User: The target is the small subunit of pimeloyl-CoA dehydrogenase from Pseudomonadota: MDFQLSEEQTLLADSVESWLQDKYDFERWRKLVKTDLGYAQENWKTMADLGWLAIPLPEEAGGLGGGAVDAMLLAERFGRHMVAEPYFSTVILGAGLIQAAGDDRQKAEWLPAIAEGKAKWAFAHAEHGSRFALNETRAKATKTGDGWTLSGKKIVVWDAASADKLIVLARSAGGDTDAKGLGLFVVDASGAGVARHDYRTVDNRRASDIQLDHAPVLAVLGDPANAMPAVEAVIDQAIAYMASEAVGAMAALHETTLAYAKTRKQFGRPIGDFQVIQHRLVDMMMQVESARSLALLSALKAAAEPKDRAKAAAAAKVQLGRSGRFVGQQAVQIHGGMGMTDELNVGHYMKRLMMLDTTFGNADFHQRRFAALSD

My starting design is a 72-residue minibinder: MSAREELVEKRLRFAPLMFEFWEELRLRRERRDDDDDDDDDEDFRELRERFVEVKREFRQFVAEFILRLLAS

Predicted starting complex, target first:
């Protein structure tokens, strides 16, 4: 498989990195994640003005018509700088589900506002006890005349406190664990019957648990009883995005660790002079490059046939979990007692990599998924 | 050729073999539970030997790359 970035993709990547280096350094990040919002509205508006929210959206909806590879370029740079703005939840998940499952009217109504930075979305799917199994969904959609209401509980809804609308995975038919009978239902995030319990995750992101009590449904995306093909496609695309985000975080962590090794002295010389440290830095880079390779594969396969797409996504997720753990642990160990302090970026990168591992299934889950798809 | 350009070139050669080895190794480990297929074992051994050699070459490049960065 031969792959080269276009001239336009190279310019995009460089432009994104340049802005982040200038406006999104570690000290700025450290201050903004401590605010109540956890990110900066000014940054969100700037990302919209620079066209970054529009990149993966279709041209007919005000987007730039980019694909998974273009999103990968952003994801890597966002990971390098631990970008906290809700790009993943709004653009990758929200707009992704609208594109995959919405009709032409819904796309025309909602995608332009996302591209312009005027609307934020979140995807509510996880439930207590389901772990990573999407089919274990007990939230219920009940038909009420011409419409629907939702009742149930969702957990770890990324960026729900910032969202104008939630897309909720809920059961309209069948038993509580059936593979079929699930739909995608849109609700007002601040509407009747929607209660949030907001919190910070260990990596300084924002999530909520959501209690739904006969919440009115604003719209259904696609078939109310057969949403899983669209959901699985968007999750695999999200995995490709997360794999590149993890590569960015690991690469930055490796660079920080290398810089530390050049300046930290033990036994009268920089620790980078000792072969044991050199070997660890080499092994860390081998992990980064392995993860980068599979992240690229998953982006290239994002629009492939479902089996090929899913196998590439599973492989990328296994690799990012294993590589992220290795690179994170080595970086903290090499930094020694300072490695987990709030004042150094090292521990923050490690926590972000831990959270990326567990989002939409950890390495063990995707190893089993890959094996099942290979039969 | 700059160090960055050389890294990009080596990365592009490494990635396709990582894909092949990852899929083949995982398929054999997760599905196969017998030893009756000698032809598959030889093909897998040849793939593994190719991958080990390419990985060794890439690791040698990475080691030289890291040493240059530490010295600068």
């Amino acid at each position: 498989m031969d792959f080269q970035l276009s001239e336009e993709q190279t310019l995009l990547a460089d432009s994104v990195e340049s802005w982040l280096q200038d406006k999104y350094d570690f000290e700025r990040w450290r201050k903004l994640v401590k605010t109540d919002l956890g990110y900066a509205q000014e940054n969100w508006k700037t990302m919209a003005d620079l066209g970054w929210l529009a990149i993966p959206l279709p041209e007919e909806a005000g987007g730039l018509g980019g694909g998974a590879v273009d999103a990968m370029l952003l994801a890597e740079r966002f990971g390098r700088h631990m970008v906290a703005e809700p790009y993943f939840s709004t653009v990758i998940l929200g707009a992704g589900l609208i594109q995959a499952a919405g009709d032409d009217r819904q796309k025309a109504e909602w995608l332009p506002a996302i591209a312009e930075g005027k609307a934020k979305w979140a995807f509510a799917h996880a439930e207590h006890g389901s772990r990573f199994a999407l089919n274990e969904t007990r939230a219920k959609a009940t038909k009420t005349g011409d419409g629907w209401t939702l009742s149930g509980k969702k957990i770890v809804v990324w960026d729900a406190a910032s969202a104008d609308k939630l897309i909720v995975l809920a059961r309209s038919a069948g038993g509580d664990t059936d593979a079929k009978g699930l739909g995608l239902f849109v609700v007002d995030a601040s509407g009747a019957g929607v209660a949030r319990h907001d919190y910070r995750t260990v990596d300084n992101r924002r999530a909520s648990d959501i209690q739904l009590d006969h919440a009115p449904v604003l719209a259904v995306l696609g078939d109310p009883a057969n949403a899983m093909p669209a959901v699985e496609a968007v999750i695999d695309q999200a995995i490709a995005y997360m794999a590149s985000e993890a590569v960015g975080a690991m690469a930055a962590l490796h660079e920080t660790t290398l810089a530390y090794a050049k300046t930290r002295k033990q036994f009268g010389r920089p620790i980078g002079d000792f072969q044991v440290i050199q070997h660890r830095l080499v092994d860390m880079m081998m992990q980064v490059e392995s993860a980068r390779s599979l992240a690229l594969l998953s982006a290239l396969k994002a629009a492939a046939e479902p089996k090929d797409r899913a196998k590439a996504a599973a492989a990328a997720k296994v690799q990012l979990g294993r590589s992220g753990r290795f690179v994170g642990q080595q970086a903290v160990q090499i930094h020694g007692g300072m490695g987990m302090t709030d004042e150094l970026n090292v521990g923050h990168y490690m926590k972000r990599l831990m959270m990326l591992d567990t989002t939409f299934g950890n390495a063990d889950f995707h190893q089993r998924r890959f094996a099942a798809l290979s039969d | 050729m700059s160090a960055r350009e050389e890294l990009v070139e080596k990365r592009l050669r490494f990635a396709p073999l990582m894909f092949e080895f990852w899929e083949e190794l995982r398929l054999r480990r997760e599905r196969r539970d017998d030893d009756d297929d000698d032809d598959d074992d030889e093909d897998f051994r040849e793939l593994r030997e190719r991958f080990v050699e390419v990985k060794r070459e890439f690791r040698q490049f990475v080691a030289e790359f890291i040493l240059r960065l530490l010295a600068s």

How does it sit?

Reply: Every structure and binding effect here is computed, not measured. The binder lays two helices against a mostly helical site. On the first, Met18, Phe19 and Trp22 cover a largely nonpolar patch around target Leu294 and Leu297, while Arg11 pairs with target Glu289. The second runs along target Val282, Met285 and Met286, and its Ile66, Leu69 and Leu70 reach target Leu258.

User: On the binder's second helix, Lys55 touches target Met286, and Val62 touches target Val282, Met285 and Met286. Does Lys55Tyr/Val62Ala improve complementarity at the interface?

Reply: Yes, predicted binding improves, and this variant becomes the current lead. Tyr55 still meets target Met286, while Ala62 keeps only Met285. On the first helix, Leu12 and Pro16 gain contact with target Phe3. An aromatic ring may suit the methionine better, or the smaller alanine may let the helices settle, but neither mutation can be credited alone.

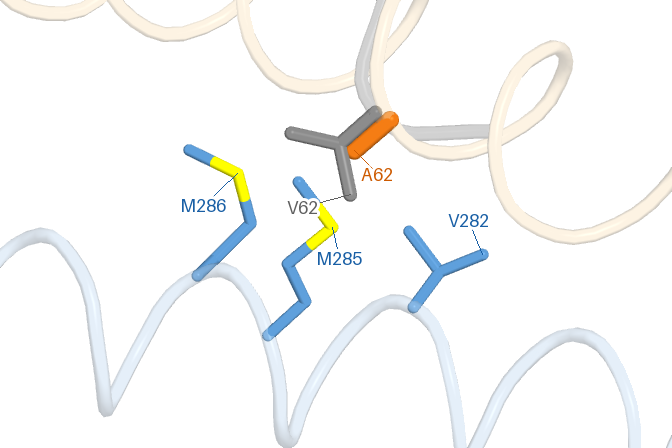
Val62Ala beside target Val282, Met285 and Met286, with the old side chain gray, the new one orange and target residues blue. Only one of the repeated predictions is pictured each time, with dashes for its possible hydrogen bonds; the text counts only contacts that most of the models share.

User: The binder's Phe19, on the first helix, lies against target Met1, Phe3, Ser293, Leu296 and Leu297. Estimate whether Phe19Ile improves, impairs or maintains binding.

Reply: It likely impairs binding. Ile19 gives up target Met1 and Leu296 and picks up Leu294, which the binder's Met18 loses. The side chain is still hydrophobic, so shape may matter, though the contacts offer no firm explanation.

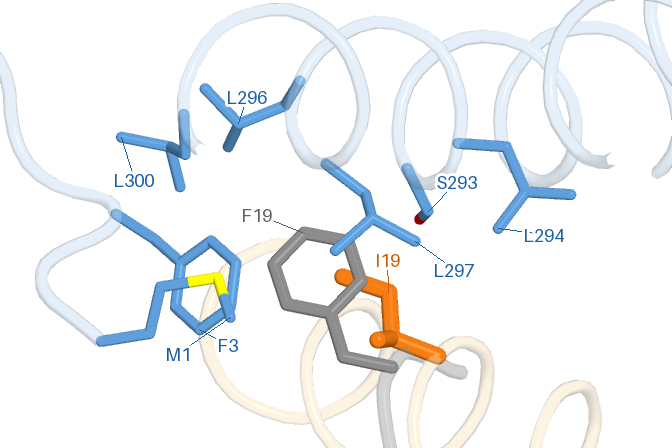
Phe19Ile among target Met1, Phe3, Ser293, Leu294, Leu296 and Leu297.

User: With Phe19 back in that patch and Tyr55 on target Met286, does Phe19His/Tyr55Val tighten or loosen binding?

Reply: It loosens it greatly, by the look of the prediction. His19 hydrogen-bonds to the backbone of target Ser293 but loses Met1, Phe3 and Leu296, and Val55 hardly reaches Met286. A polar ring in greasy surroundings and reduced cover of the methionine could both contribute.

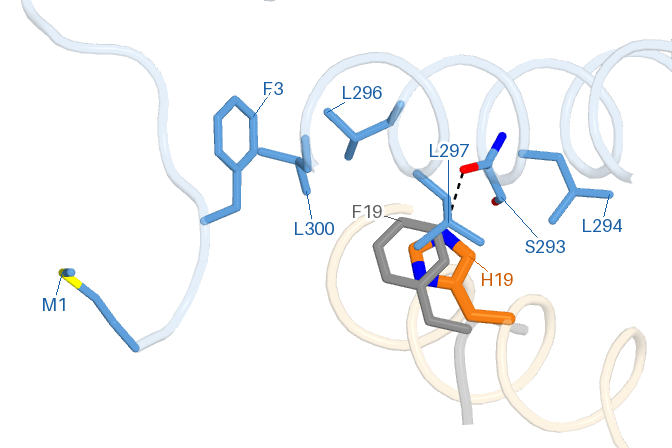
Phe19His with target Phe3, Ser293 and Leu297 nearby.

User: The binder's Leu12 touches target Phe3 and Gln4. Its Arg59 lies along target Val282 and Met286 and forms a salt bridge with Asp283. Would ordering Leu12Asn/Arg59Leu give me a better binder?

Reply: No, a far worse one is predicted. Asn12 only grazes the target's N-terminus, and Leu59 loses the salt bridge and most of the packing. Thinning the interface on both helices probably explains the drop, but each mutation's share is unknown.

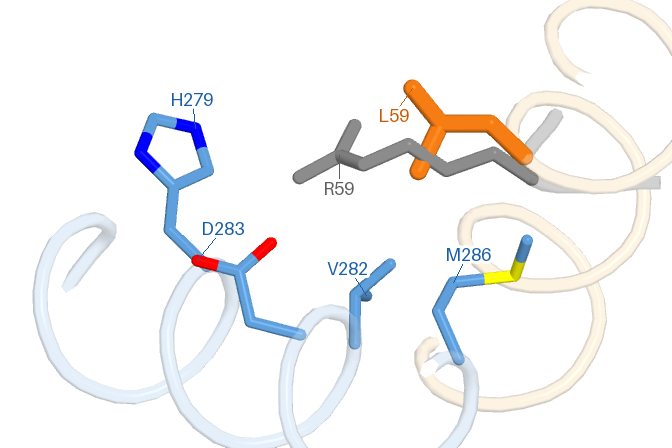
Arg59Leu facing target Val282, Asp283 and Met286.

User: In the current lead, Glu30 pairs with target Lys307, and Phe19 sits by target Phe3 and Leu297. Does Phe19Leu/Glu30Gln improve the fit?

Reply: No, modelled binding worsens. Leu19 touches target Phe3, Leu294 and Leu297 but leaves Met1, Ser293 and Leu296. Gln30 trades the salt bridge for a hydrogen bond to the backbone of target Ala371. Either the altered packing or the lost charge pair could be responsible.

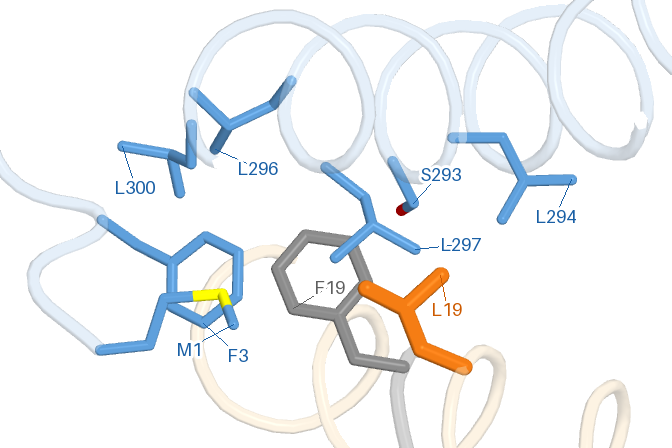
Phe19Leu near target Phe3, Leu294 and Leu297.

User: The binder's Trp22 rests on target Leu294, Ala315 and Phe370, and its Leu67 on target Gln278. Does Trp22Arg/Leu67Gln improve, impair or maintain binding?

Reply: It is expected to impair binding. Arg22 and Gln67 hydrogen-bond to target Gln319 and Gln278 respectively, but the tryptophan's packing disappears. The binder shifts, pulling Leu12 and Pro16 off target Phe3. The new polar bonds apparently fail to make up for the lost nonpolar contact.

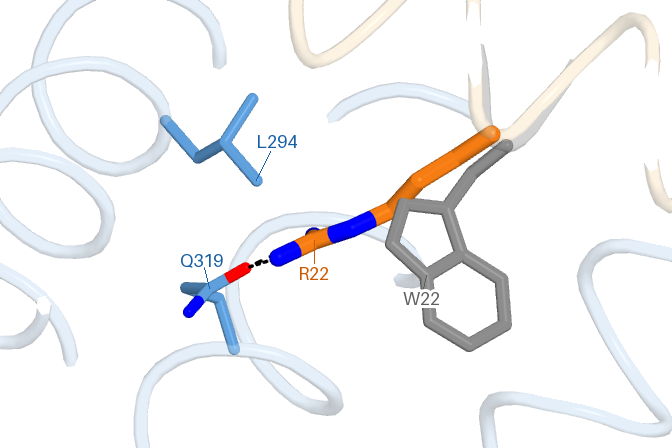
Trp22Arg with target Leu294 and Gln319, the old binder overlaid on the new pose.

User: Arg59 bridges to target Asp283, and the binder's Phe65 touches target Met285. With Arg59His/Phe65Leu, is binding tightened or loosened?

Reply: Seemingly neither in the prediction, so the current lead stays. His59 keeps target Val282 and Met286 without the salt bridge, and Leu65 still reaches Met285. This suggests the bridge is dispensable, at least in this combination.

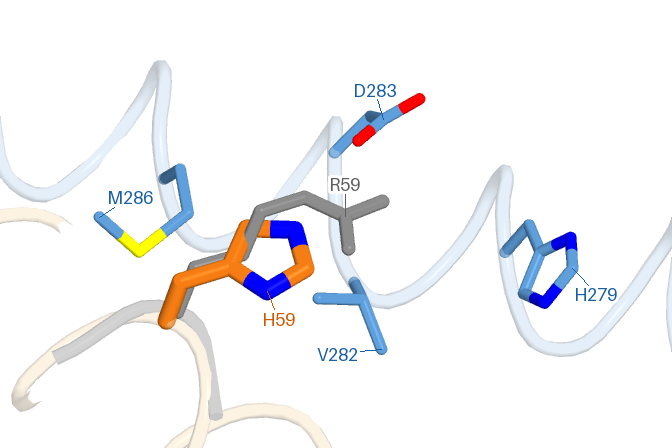
Arg59His alongside target Val282, Asp283 and Met286.

User: The binder's Arg11 pairs with target Glu289 but also lies near the like-charged Arg292. Its Phe58 touches target Met286 and Glu289. Would Arg11Asp/Phe58Leu be a better binder to order?

Reply: No, it is predicted to be much worse. Asp11 pairs with target Arg292 but now crowds the negative Glu289, and Leu58 keeps only Met286. Reversing the charge swaps one repulsion for another, and the missing ring may add to the cost.

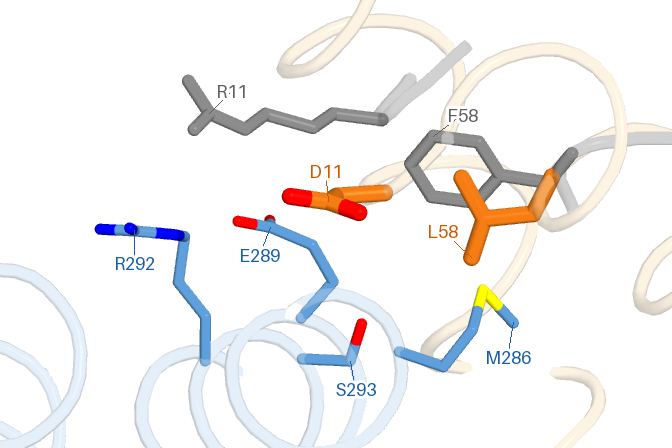
Arg11Asp/Phe58Leu by target Met286, Glu289, Arg292 and Ser293.

User: The binder's Ala15 meets target Phe3 and Ser293, while Arg59 spans target Val282, Asp283 and Met286. Does Ala15Ile/Arg59Phe improve complementarity?

Reply: No, computed binding weakens. Ile15 additionally reaches target Leu296, and Phe59 keeps Val282 and Met286 without the salt bridge. The binder's Arg11 also loses packing against target Glu289. Extra bulk at 15 may disturb its neighbours, or a purely nonpolar ring may sit poorly beside Asp283.

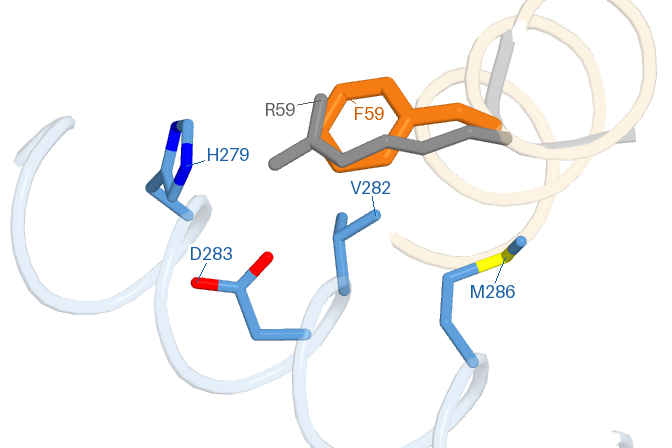
Arg59Phe next to target Val282, Asp283 and Met286.

User: Take Phe19, on the patch from target Met1 to Leu297, together with Arg59, paired with target Asp283. What is your estimate for Phe19Leu/Arg59Phe?

Reply: It likely impairs binding. Leu19 retains only target Met1 and Leu297, and Phe59 again touches Val282 and Met286 with no charge pair. Sparser packing at 19 is a plausible cause, but neither mutation appears on its own.

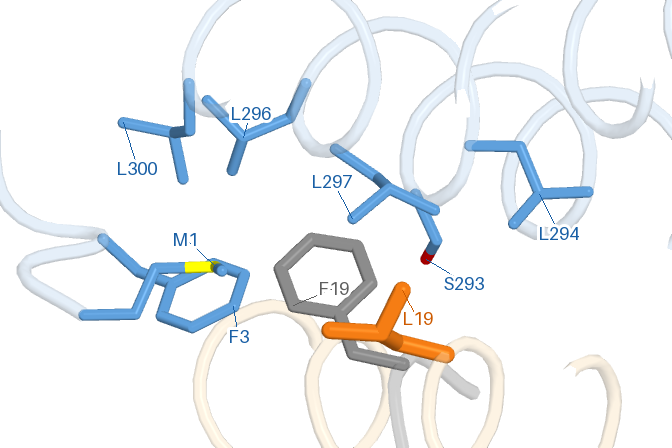
Phe19Leu amid target Met1, Phe3 and Leu297.

User: Late in the first helix, Arg29 touches target Ser374 and pairs with Asp375. Does Arg29Gln tighten or loosen binding?

Reply: Predicted binding stays about the same, and the mutation is not kept. Gln29 has no lasting contact with the target, so the salt bridge probably adds little, as is common at an interface's water-exposed rim.

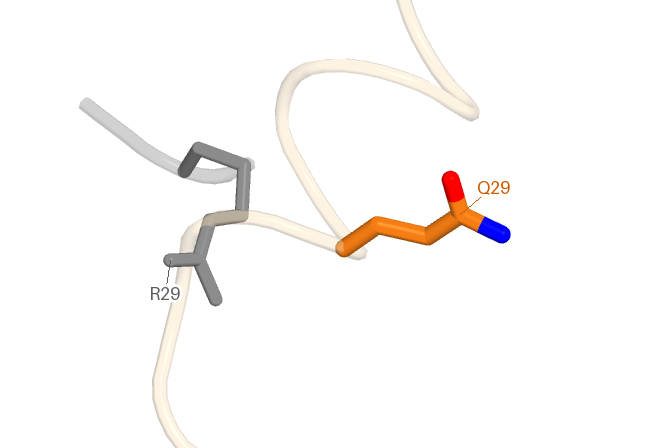
Arg29Gln, with the old binder overlaid on the new pose and no target residue close enough to draw.

User: The binder's Leu67 leans on target Gln278. Would ordering Leu67Glu give me a better binder than I have now?

Reply: No, an equivalent one is expected, so the current lead stands. Glu67 makes no persistent target contact, suggesting that the leucine contributes little.

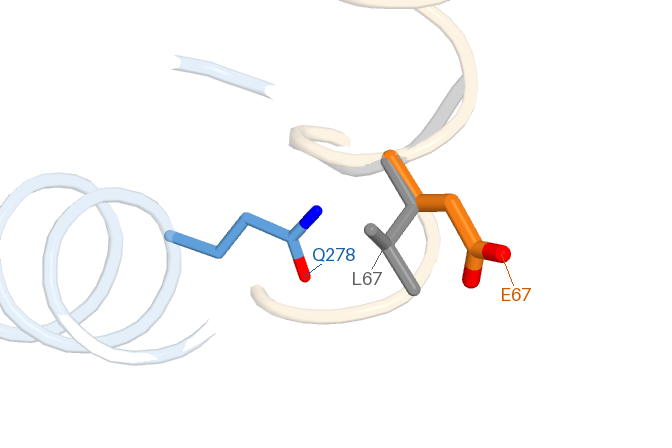
Leu67Glu near target Gln278.

User: Back to Trp22, against target Leu294, Ala315 and Phe370. Does Trp22Gln improve complementarity?

Reply: No, predicted binding worsens. Gln22 merely brushes target Gln319, and the binder shifts, with Leu12 and Pro16 leaving target Phe3 as they do in the Arg22 variant. This single mutation supports the idea that the large ring anchors the first helix.

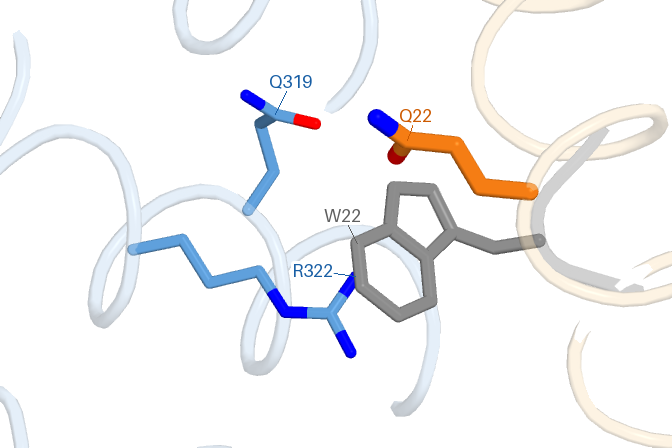
Trp22Gln with target Gln319 and Arg322, the old binder overlaid on the new pose.

User: On the first helix, Glu9 has no regular target contact, and Arg26 lies against the like-charged target Lys311. Estimate the effect of Glu9Arg/Arg26Glu on binding.

Reply: It likely improves binding, and this variant becomes the current lead. Glu26 forms a salt bridge with target Arg322 and touches Phe370, while the binder's Trp22 gains a hydrogen bond to target Gln319. Arg9 stays clear of the target. Turning repulsion into attraction at 26 is the plausible reason, though an indirect effect of Arg9 cannot be excluded.

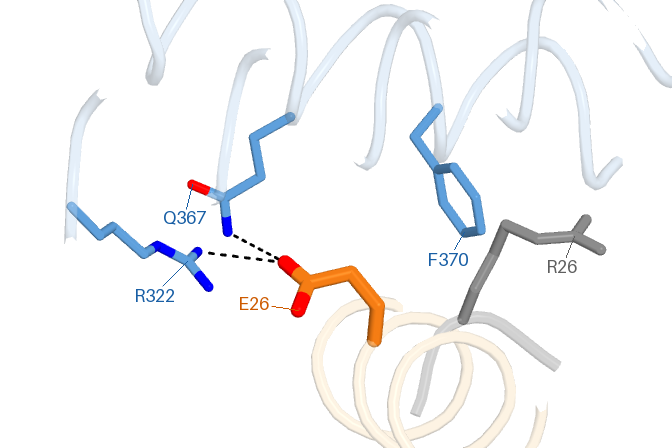
Arg26Glu with target Arg322, Gln367 and Phe370, the old binder overlaid on the new pose.

User: In this lead, Phe19 touches target Met1, Ser293 and Leu297. With Phe19Val, is binding tightened or loosened?

Reply: Tightened, going by the prediction, so Val19 is carried forward. It contacts target Phe3, Ser293, Leu294 and Leu297. The binder's Ala15 gains target Phe3, and its Arg4 pairs with target Asp14. A compact side chain may let the helix nestle closer. Yet Ile19 touches the same residues and fares worse in the earlier lead, so contacts alone do not explain this, and the mutations at 9 and 26 may matter.

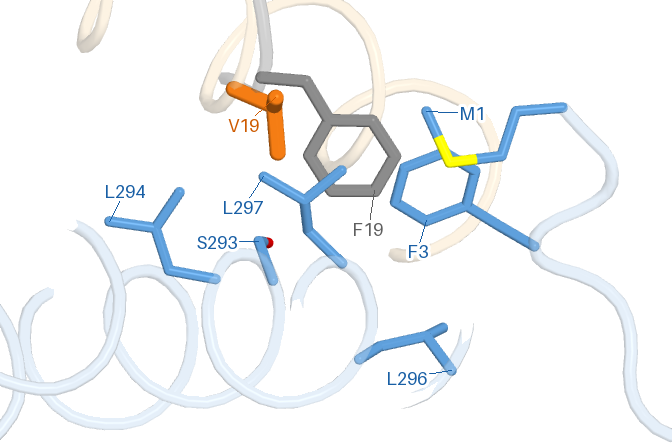
Phe19Val among target Phe3, Ser293, Leu294 and Leu297.

User: Which design is best overall?

Reply: The one carrying Glu9Arg/Phe19Val/Arg26Glu/Lys55Tyr/Val62Ala, which is predicted to bind far better than the start, with a confidently modelled interface: MSAREELVRKRLRFAPLMVEFWEELELRRERRDDDDDDDDDEDFRELRERFVEVYREFRQFAAEFILRLLAS

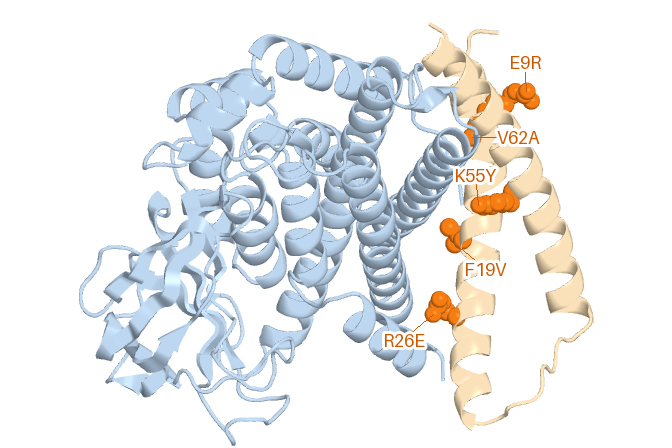
The final complex, with the target pale blue, the binder pale orange and side chains that differ from the start as orange spheres.

User: What does this target want from a binder?

Reply: On the first helix, the predictions favor tryptophan at 22 against target Leu294, Ala315 and Phe370, and glutamate at 26 facing target Arg322. They favor nonpolar Leu12, Ala15 and Val19 around target Phe3, with valine's advantage seen only alongside Arg9 and Glu26. Arg11 and Phe58 look worth keeping beside target Glu289.

On the second helix, they favor Tyr55 together with Ala62 along target Met285 and Met286, and arginine at 59, where histidine is tolerated alongside Leu65. Ile66, Leu69 and Leu70 cover target Leu258, though no variant tests them. Positions 29 and 67 appear forgiving.

The predictions argue against polar replacements for Trp22, and against isoleucine at 19 in the earlier lead. With less certainty, because they come only in pairs, they also disfavor leucine or histidine at 19, leucine or phenylalanine at 59, and giving up nonpolar packing at 12, 55 or 58.